# Side-chain swaps in an antibody against a RelE/ParE family toxin

The target is a type II toxin-antitoxin system RelE/ParE family toxin from Varibaculum.

Target sequence: MSARYTVSYTRAAYNDLRGISSYISNSLLAPESAKRQTENLREQIRDLDTLPLRYPLVGWEPWRSMGIRRVAAGKYVIFYEVDENQEKVEVIRVVYSGRNLEEITKDLEK

Starting antibody Fv, each chain numbered sequentially: VH: QVQLVESGAEVKKPGSSVKVSCKASGGTFSNAEDSWVRQAPGRGLEWMGRFSLSRDRANYAQNFPGRVTITADKSTSTVYMELRSLTSDDTAVYYCARIEDLFVLAVWGQGTMVTVSS VL: AIRMTQSPSTLSASVGDRVTITCRASQTILLALAWYQQKPGKAPKLLIYDADILQSGVPSRFSGSGSGTEFTLTISSLQPDDFATYYCQQYYDVSGFTFGQGTRLEIK

Predicted structure:
């Protein structure tokens, strides 16, 4: 059995999650769909507490060299980083998969 | 609107185990995620673990190593918490709570009093 | 584990008072904080989540603020129905939720 990792969020990732929940609930007028997508995001993030290295590194720099990984959750992509020594996973961003994912990298280099 | 109804109060002896049930009505059970939280008399709240129906998987708090098992029965829309090797320190009210939106405990059962005494 | 510390442990106040309860986390939890109200013999009731968002059906005299490690719950004008114990809870560490020890609000 592999180690159980602690999962946490950057400020940007938390703001991403808060914005997604609010947008689905208020803007789409589809409360059942919003609940299902929110639950799927939450489940995928929680599942990173085990075997977090199983998902691939992102395919672009500088995130690849930084060890940032990606996993799909419905129409969203979760970007995260693993610290094996401290047994921690940090969710970096959560974004809609239709966005230009490489452009998001530039926003985080600040 | 989901409602959570727990099983009745129990009196147990030290060394035994207890299994508390939490039956959901309303809402969708198949993708539910329910936590168990306990409260000793005059004390605060302590998270014990959760069960995800969609993943068929439990996660447990570190302060209950090997003593807690959380399971579910989809056919009866019920989640169970079993606590083994009881001591008097386990006397508490045990709540089930539904996790919603970003891990918030929005809906709670009425609580089950478990008393452990000789 | 992320420790949550509330102050004060007990607070006495009169109807109409402005009441503030604080919660401190042992490390940053960003905005991942909820406030609960619990009356004797009852289950906790969610009041506020994400530090400052009011749960549906909760009276507007309740408000939350803070980020990082310091958070407050404010009742702008205390009502008799507000006699209860209040708990904060962090959900930043999704593998280990923790609660504050509680603040008992007594109405004079």
């Amino acid at each position: 059995m592999s180690a159980r990792y602690t999962v946490s969020y950057t400020r940007a990732a938390y703001n991403d999650l808060r914005g997604i929940s609010s947008y689905i609930s208020n803007s789409l007028l589809a409360p059942e769909s919003a609940k299902r997508q929110t639950e799927n995001l939450r489940e995928q993030i929680r599942d990173l507490d085990t075997l977090p290295l199983r998902y691939p590194l992102v395919g672009w720099e500088p995130w690849r060299s930084m060890g940032i990984r990606r996993v799909a959750a419905g129409k969203y992509v979760i970007f995260y980083e693993v610290d094996e020594n401290q047994e921690k996973v940090e969710v970096i961003r959560v974004v809609y998969s239709g966005r230009n994912l490489e452009e998001i990298t530039k926003d985080l280099e600040k | 609107q989901v409602q959570l109804v727990e099983s009745g109060a129990e009196v147990k002896k030290p060394g035994s185990s207890v299994k508390v049930s939490c039956k959901a009505s309303g809402g969708t059970f198949s993708n539910a995620e329910d936590s168990w939280v306990r409260q000793a008399p005059g004390r605060g709240l302590e998270w014990m673990g959760r069960f995800s129906l969609s993943r068929d998987r439990a996660n447990y708090a570190q302060n209950f190593p090997g003593r807690v098992t959380i399971t579910a029965d989809k056919s009866t829309s019920t989640v169970y918490m079993e606590l083994r090797s009881l001591t008097s320190d386990d006397t508490a009210v045990y709540y089930c709570a539904r996790i919603e939106d970003l891990f918030v405990l929005a809906v709670w059962g009425q609580g089950t009093m478990v008393t452990v005494s000789s | 584990a992320i420790r949550m510390t509330q102050s004060p442990s007990t607070l006495s106040a009169s109807v109409g008072d402005r009441v503030t309860i604080t919660c401190r986390a042992s490390q940053t939890i960003l905005l991942a904080l909820a406030w609960y109200q619990q009356k004797p013999g009852k289950a906790p009731k969610l009041l506020i989540y994400d530090a400052d968002i009011l749960q549906s059906g909760v009276p507007s005299r309740f408000s939350g603020s803070g980020s990082g490690t310091e958070f407050t719950l404010t009742i702008s004008s205390l009502q008799p129905d507000d006699f209860a114990t209040y708990y904060c809870q962090q959900y930043y560490d999704v593998s280990g939720f923790t609660f504050g020890q509680g603040t008992r609000l007594e109405i004079k």

Every structure and change in binding described here is computed, and none is measured.

## Step 1

Q: Heavy-chain Phe103 rests against target Arg42, while light-chain Tyr91 grazes target Tyr9 and Tyr14. With Phe103Met + Tyr91Val, would the complex be more or less stable?

A: Far less stable, by prediction, so the starting design remains the incumbent. No reliable pose emerges, and either lost ring could be responsible.

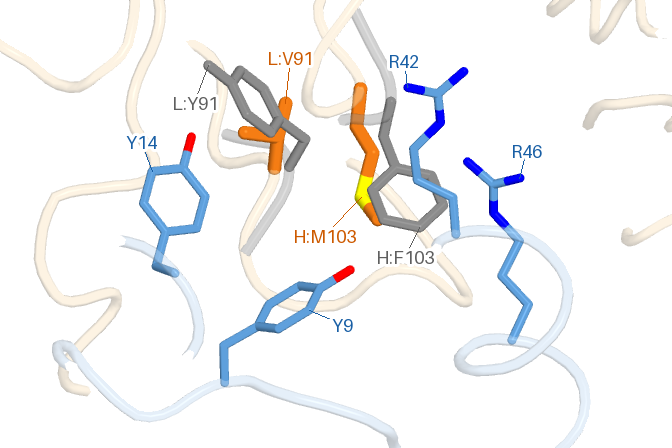
Heavy-chain Phe103Met + light-chain Tyr91Val, with old side chains gray, new ones orange, and target Tyr9, Tyr14, Arg42 and Arg46 blue. The close-ups each come from a single predicted structure, whose polar contacts are dashed; the description keeps to bonds found in a majority of the models.

## Step 2

Q: Light-chain Ile53 leans on target Arg18, and light-chain Tyr91 skims the two target tyrosines. How does Ile53Met + Tyr91Asp rate for binding?

A: Harmful, the prediction says. The variant cannot be placed with confidence, so contacts offer no explanation.

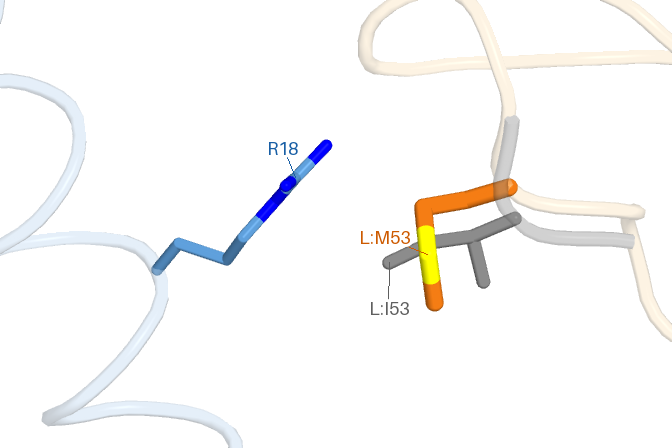
Light-chain Ile53Met beside target Arg18.

## Step 3

Q: Heavy-chain Glu33 forms salt bridges with target Arg42 and Arg46, and heavy-chain Phe103 touches the former. Is Glu33Asp + Phe103Arg worth ordering over the incumbent?

A: No, predicted binding drops steeply. The pose is uncertain, but the shorter acid may fall short of the target arginines, and the added arginine may repel them.

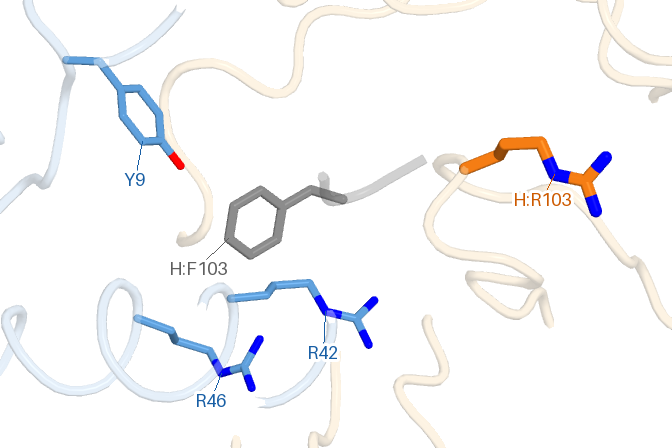
Heavy-chain Phe103Arg, laid onto the earlier design's pose, near target Tyr9, Arg42 and Arg46.

## Step 4

Q: Heavy-chain Phe103Asp alone replaces the ring lying against target Arg42 with an acid. Should we expect improvement?

A: No, expect a large decline. No dependable pose results. An opposite charge apparently cannot replace a broad nonpolar face against this arginine.

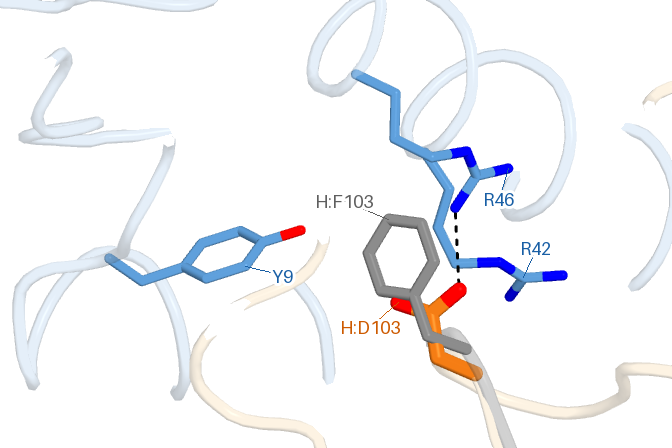
Heavy-chain Phe103Asp near target Tyr9, Arg42 and Arg46.

## Step 5

Q: Heavy-chain Leu53 has no lasting target contact, while light-chain Leu31 touches target Tyr14 and hydrogen-bonds to it through its own backbone. What would Leu53Pro + Leu31Pro do to the complex's stability?

A: The modelled complex is far more stable, and this becomes the incumbent. Heavy-chain Pro53 still makes no steady contact, and light-chain Pro31 keeps the packing without the hydrogen bond. Light-chain Leu30 and Ala32 now reach target Tyr9. Heavy-chain Arg50 gains a salt bridge to target Glu43, while light-chain Asp52 loses one to target Arg18. Proline restricts the backbone and may steady these loops, though neither swap can be credited alone.

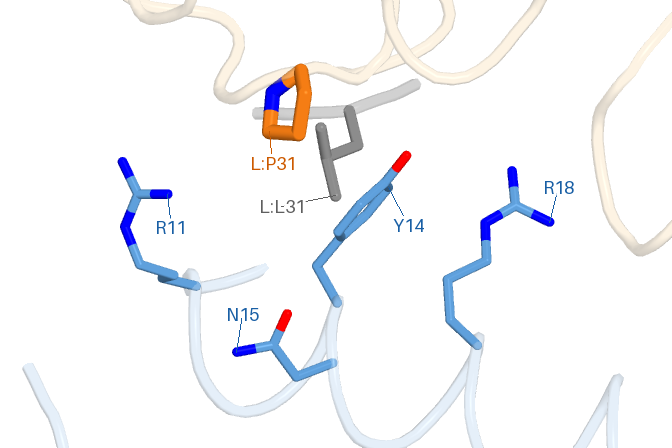
Light-chain Leu31Pro with target Arg11, Tyr14, Asn15 and Arg18.

## Step 6

Q: Light-chain Ala32 sits against target Tyr9 and Tyr14. Light-chain Tyr92 contacts target Ser8 and Tyr9, hydrogen-bonding to the serine. How would you rate Ala32Leu + Tyr92Glu?

A: Very harmful to predicted binding. Without a trustworthy pose, we can only suspect that leucine crowds a small space or that glutamate sacrifices ring packing.

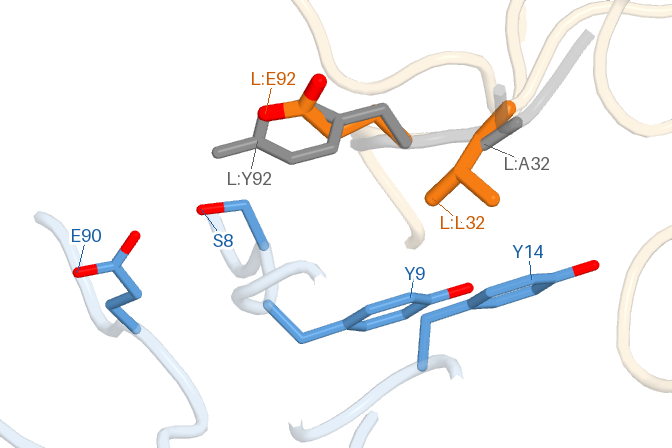
Light-chain Ala32Leu + Tyr92Glu near target Ser8, Tyr9, Tyr14 and Glu90.

## Step 7

Q: Heavy-chain Ser52 hydrogen-bonds to target Glu43, as the backbone of light-chain Tyr91 does to target Tyr9. If we order Ser52Tyr + Tyr91Trp, should it bind better or worse?

A: Much worse, as computed. Heavy-chain Tyr52 trades the hydrogen bond for packing against target Glu43 and Arg46, and heavy-chain Arg50 loses its salt bridge. Light-chain Trp91 keeps its backbone bond and presses on target Tyr9 and Tyr14. The extra bulk may disturb neighbouring contacts.

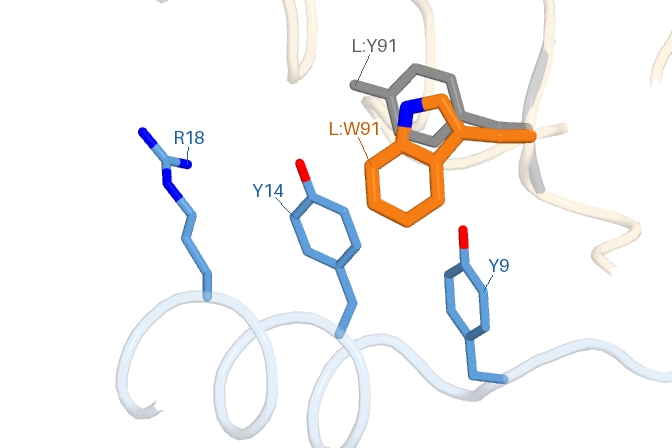
Light-chain Tyr91Trp with target Tyr9, Tyr14 and Arg18.

## Step 8

Q: Heavy-chain Glu33 pairs with target Arg42 and Arg46, and light-chain Tyr92 covers target Ser8 and Tyr9. Should Glu33Trp + Tyr92Gln improve the binder?

A: No, a steep decline is expected. Tryptophan touches both arginines but cannot balance their charge, while glutamine bonds to the backbone of target Tyr9 and leaves Ser8. The missing salt bridges are a plausible cause, though not isolated.

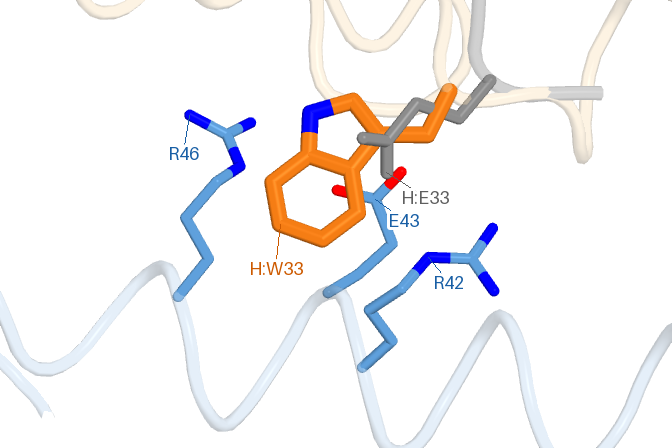
Heavy-chain Glu33Trp with target Arg42, Glu43 and Arg46.

## Step 9

Q: Heavy-chain Pro53 has no steady target contact, while heavy-chain Phe103 now nestles among target Tyr9, Arg42, Ile45 and Arg46. Would Pro53Leu + Phe103His make the complex more or less stable?

A: Far less stable in the model. Leucine adds no steady contact. Histidine hydrogen-bonds to target Tyr9 and Arg46 but packs against only the arginines. A polar ring may suit this site poorly, although undoing the proline could also matter.

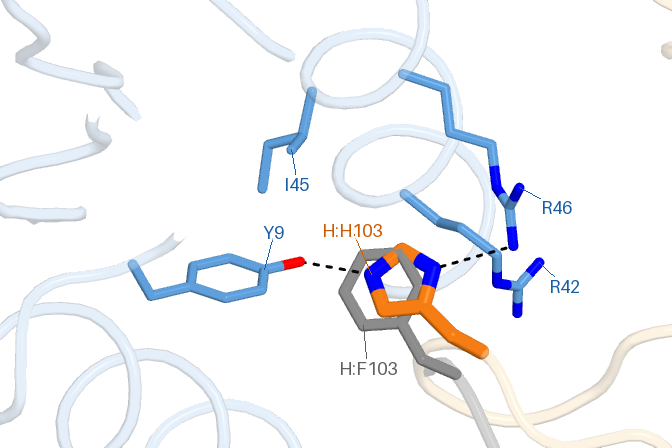
Heavy-chain Phe103His among target Tyr9, Arg42, Ile45 and Arg46.

## Step 10

Q: Light-chain Pro31 touches target Tyr14, and light-chain Tyr91 bonds through its backbone to target Tyr9. What rating does Pro31Thr + Tyr91Asp get?

A: Harmful, by prediction. Threonine only brushes target Arg11, while aspartate keeps the backbone bond and adds a side-chain bond to target Tyr9. That apparently does not repay the lost proline or aromatic ring.

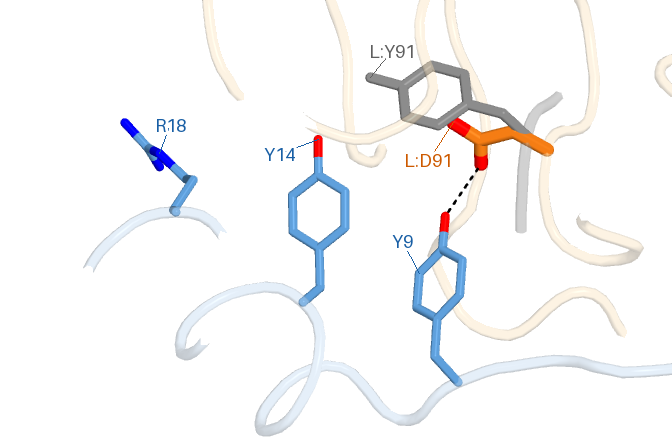
Light-chain Tyr91Asp with target Tyr9, Tyr14 and Arg18.

## Step 11

Q: Heavy-chain Ile99 and Phe103 both lie against target Arg42, with the ring also reaching target Tyr9, Ile45 and Arg46. Would you order Ile99Phe + Phe103Tyr?

A: No, computed binding falls sharply. Both new rings pack against target Arg42 alone, and tyrosine hydrogen-bonds to its backbone. The hydroxyl or the bulkier neighbour may pull that ring from its seat.

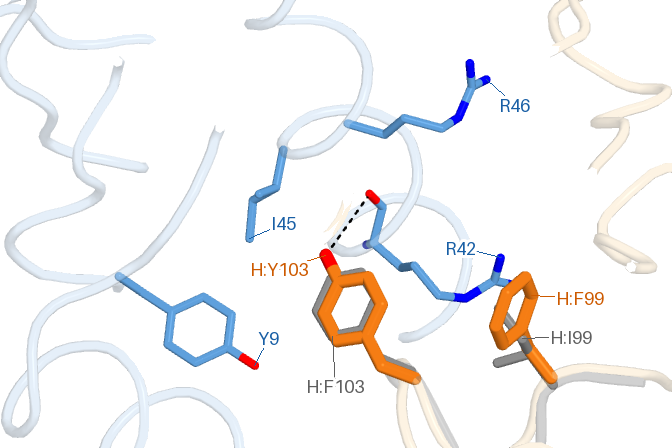
Heavy-chain Ile99Phe + Phe103Tyr with target Tyr9, Arg42, Ile45 and Arg46.

## Step 12

Q: Heavy-chain Arg50 forms a salt bridge with target Glu43 and lies against the like-charged target Arg46. Should we expect a gain from Arg50Phe?

A: Yes, improvement is expected, and this becomes the incumbent. Phenylalanine keeps the packing against target Arg46, and the backbone of heavy-chain Leu102 gains a hydrogen bond to target Arg42. Relief from repulsion probably outweighs the lost salt bridge, and aromatic faces suit arginine.

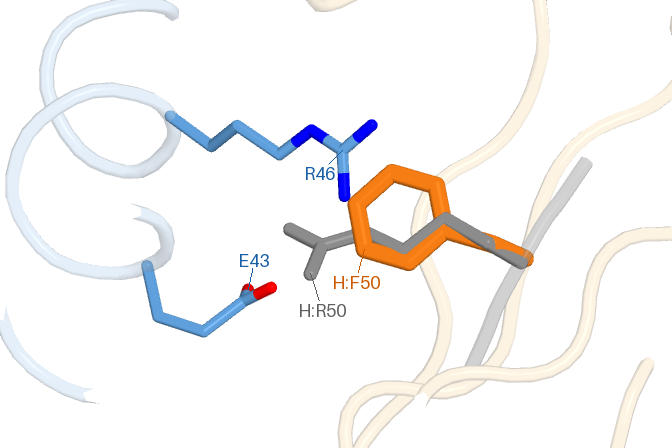
Heavy-chain Arg50Phe with target Glu43 and Arg46.

## Step 13

Q: Light-chain Tyr91 has its backbone bond to target Tyr9, and light-chain Asp93 touches target Thr6. Is the complex more or less stable with Tyr91Met + Asp93Ile?

A: Much less stable, as modelled. Methionine preserves the bond, but isoleucine only skims target Thr6, Val7 and Ser8, and light-chain Asp50 stops packing against target Tyr14. These shifts do not clearly explain so large a drop.

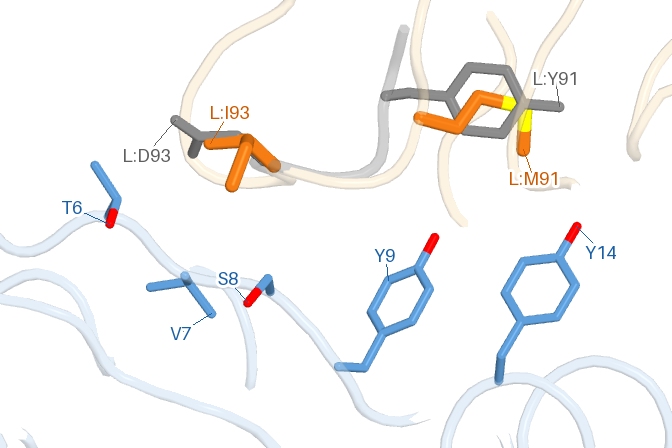
Light-chain Tyr91Met + Asp93Ile with target Thr6, Val7, Ser8, Tyr9 and Tyr14.

## Step 14

Q: Heavy-chain Phe103 contacts target Tyr9, Arg42 and Arg46 in the incumbent. How does Phe103Leu rate on its own?

A: Very harmful to computed binding. Leucine retains target Tyr9 and Arg42 but misses Arg46, and light-chain Ala32 and Tyr91 lose their hold on target Tyr9. Hydrophobicity seems insufficient without the ring's size and flatness.

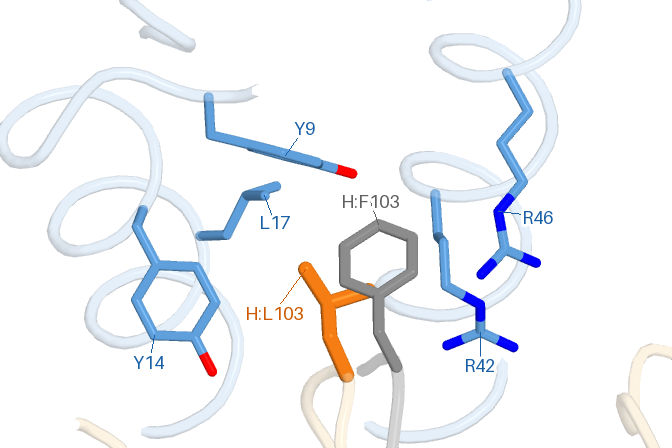
Heavy-chain Phe103Leu with target Tyr9, Tyr14, Leu17, Arg42 and Arg46.

## Step 15

Q: Heavy-chain Val104 grazes target Arg18, and light-chain Ser95 grazes target Arg4, Arg46 and Asp49. If we order Val104Ile + Ser95Asn, should it bind better or worse?

A: Better, by prediction, and it becomes the incumbent. Isoleucine only brushes target Tyr14 and Arg18. Asparagine rests on target Arg46 and hydrogen-bonds to its backbone and to target Asp49. The amide's longer reach is an appealing explanation, but the swaps are not tested separately.

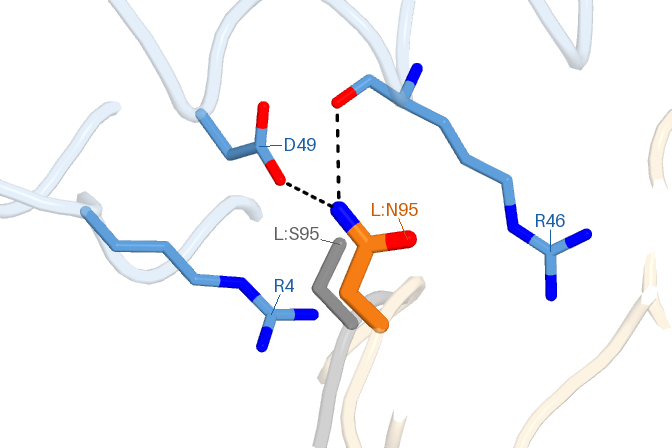
Light-chain Ser95Asn with target Arg4, Arg46 and Asp49.

## Step 16

Q: Light-chain Tyr92 holds target Ser8 and Tyr9, while light-chain Asn95 links target Arg46 and Asp49. Should Tyr92Met + Asn95Tyr bring improvement?

A: No, expect a large decline. Methionine contacts target Tyr9 and Tyr14 but loses Ser8. The new tyrosine still bonds to target Asp49 but leaves Arg46 for target Tyr5, Thr6 and Val7. Heavy-chain Glu33 also loses its bridge to target Arg46, so a looser grip there may contribute.

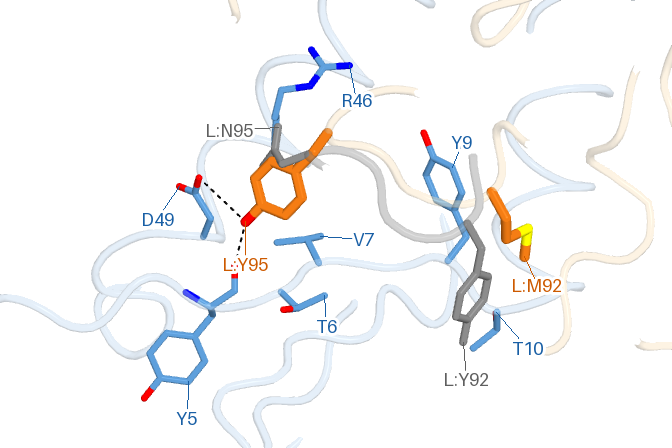
Light-chain Tyr92Met + Asn95Tyr with target Tyr5, Thr6, Val7, Tyr9, Arg46 and Asp49.

## What this target wants

The best design carries heavy-chain Arg50Phe + Leu53Pro + Val104Ile and light-chain Leu31Pro + Ser95Asn. It is predicted to bind far better than the start, with a confidently modelled interface.

Final sequence: VH: QVQLVESGAEVKKPGSSVKVSCKASGGTFSNAEDSWVRQAPGRGLEWMGFFSPSRDRANYAQNFPGRVTITADKSTSTVYMELRSLTSDDTAVYYCARIEDLFILAVWGQGTMVTVSS VL: AIRMTQSPSTLSASVGDRVTITCRASQTILPALAWYQQKPGKAPKLLIYDADILQSGVPSRFSGSGSGTEFTLTISSLQPDDFATYYCQQYYDVNGFTFGQGTRLEIK

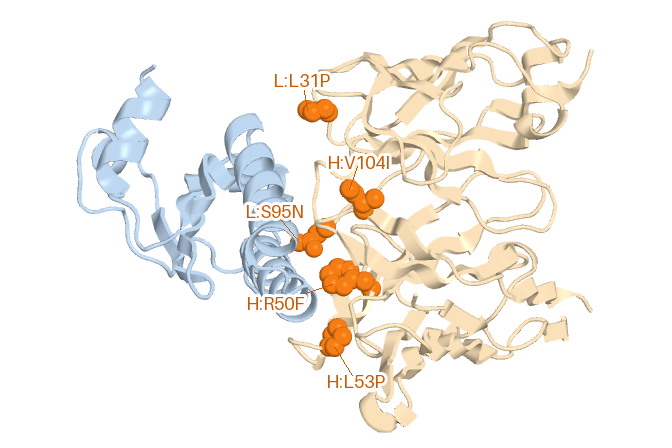
The whole final complex, with the target pale blue, the binder pale orange and the changed side chains as orange spheres.

Around target Arg42 and Arg46, the predictions favor phenylalanine at heavy-chain 50 and 103, the two positions tested by single swaps. Glutamate at heavy-chain 33 probably helps by balancing the charge.

Along target Ser8, Tyr9 and Tyr14, they favor keeping the small light-chain Ala32 and the aromatic light-chain Tyr91 and Tyr92. They also favor the two loop prolines, and an amide at light-chain 95 reaching target Arg46 and Asp49, accompanied by heavy-chain Ile104. All of these preferences rest on paired swaps.

The predictions discourage positive charge beside target Arg46, any tested replacement of heavy-chain Phe103, and added bulk that costs existing salt bridges or hydrogen bonds at heavy-chain 33 and 52 or light-chain 95.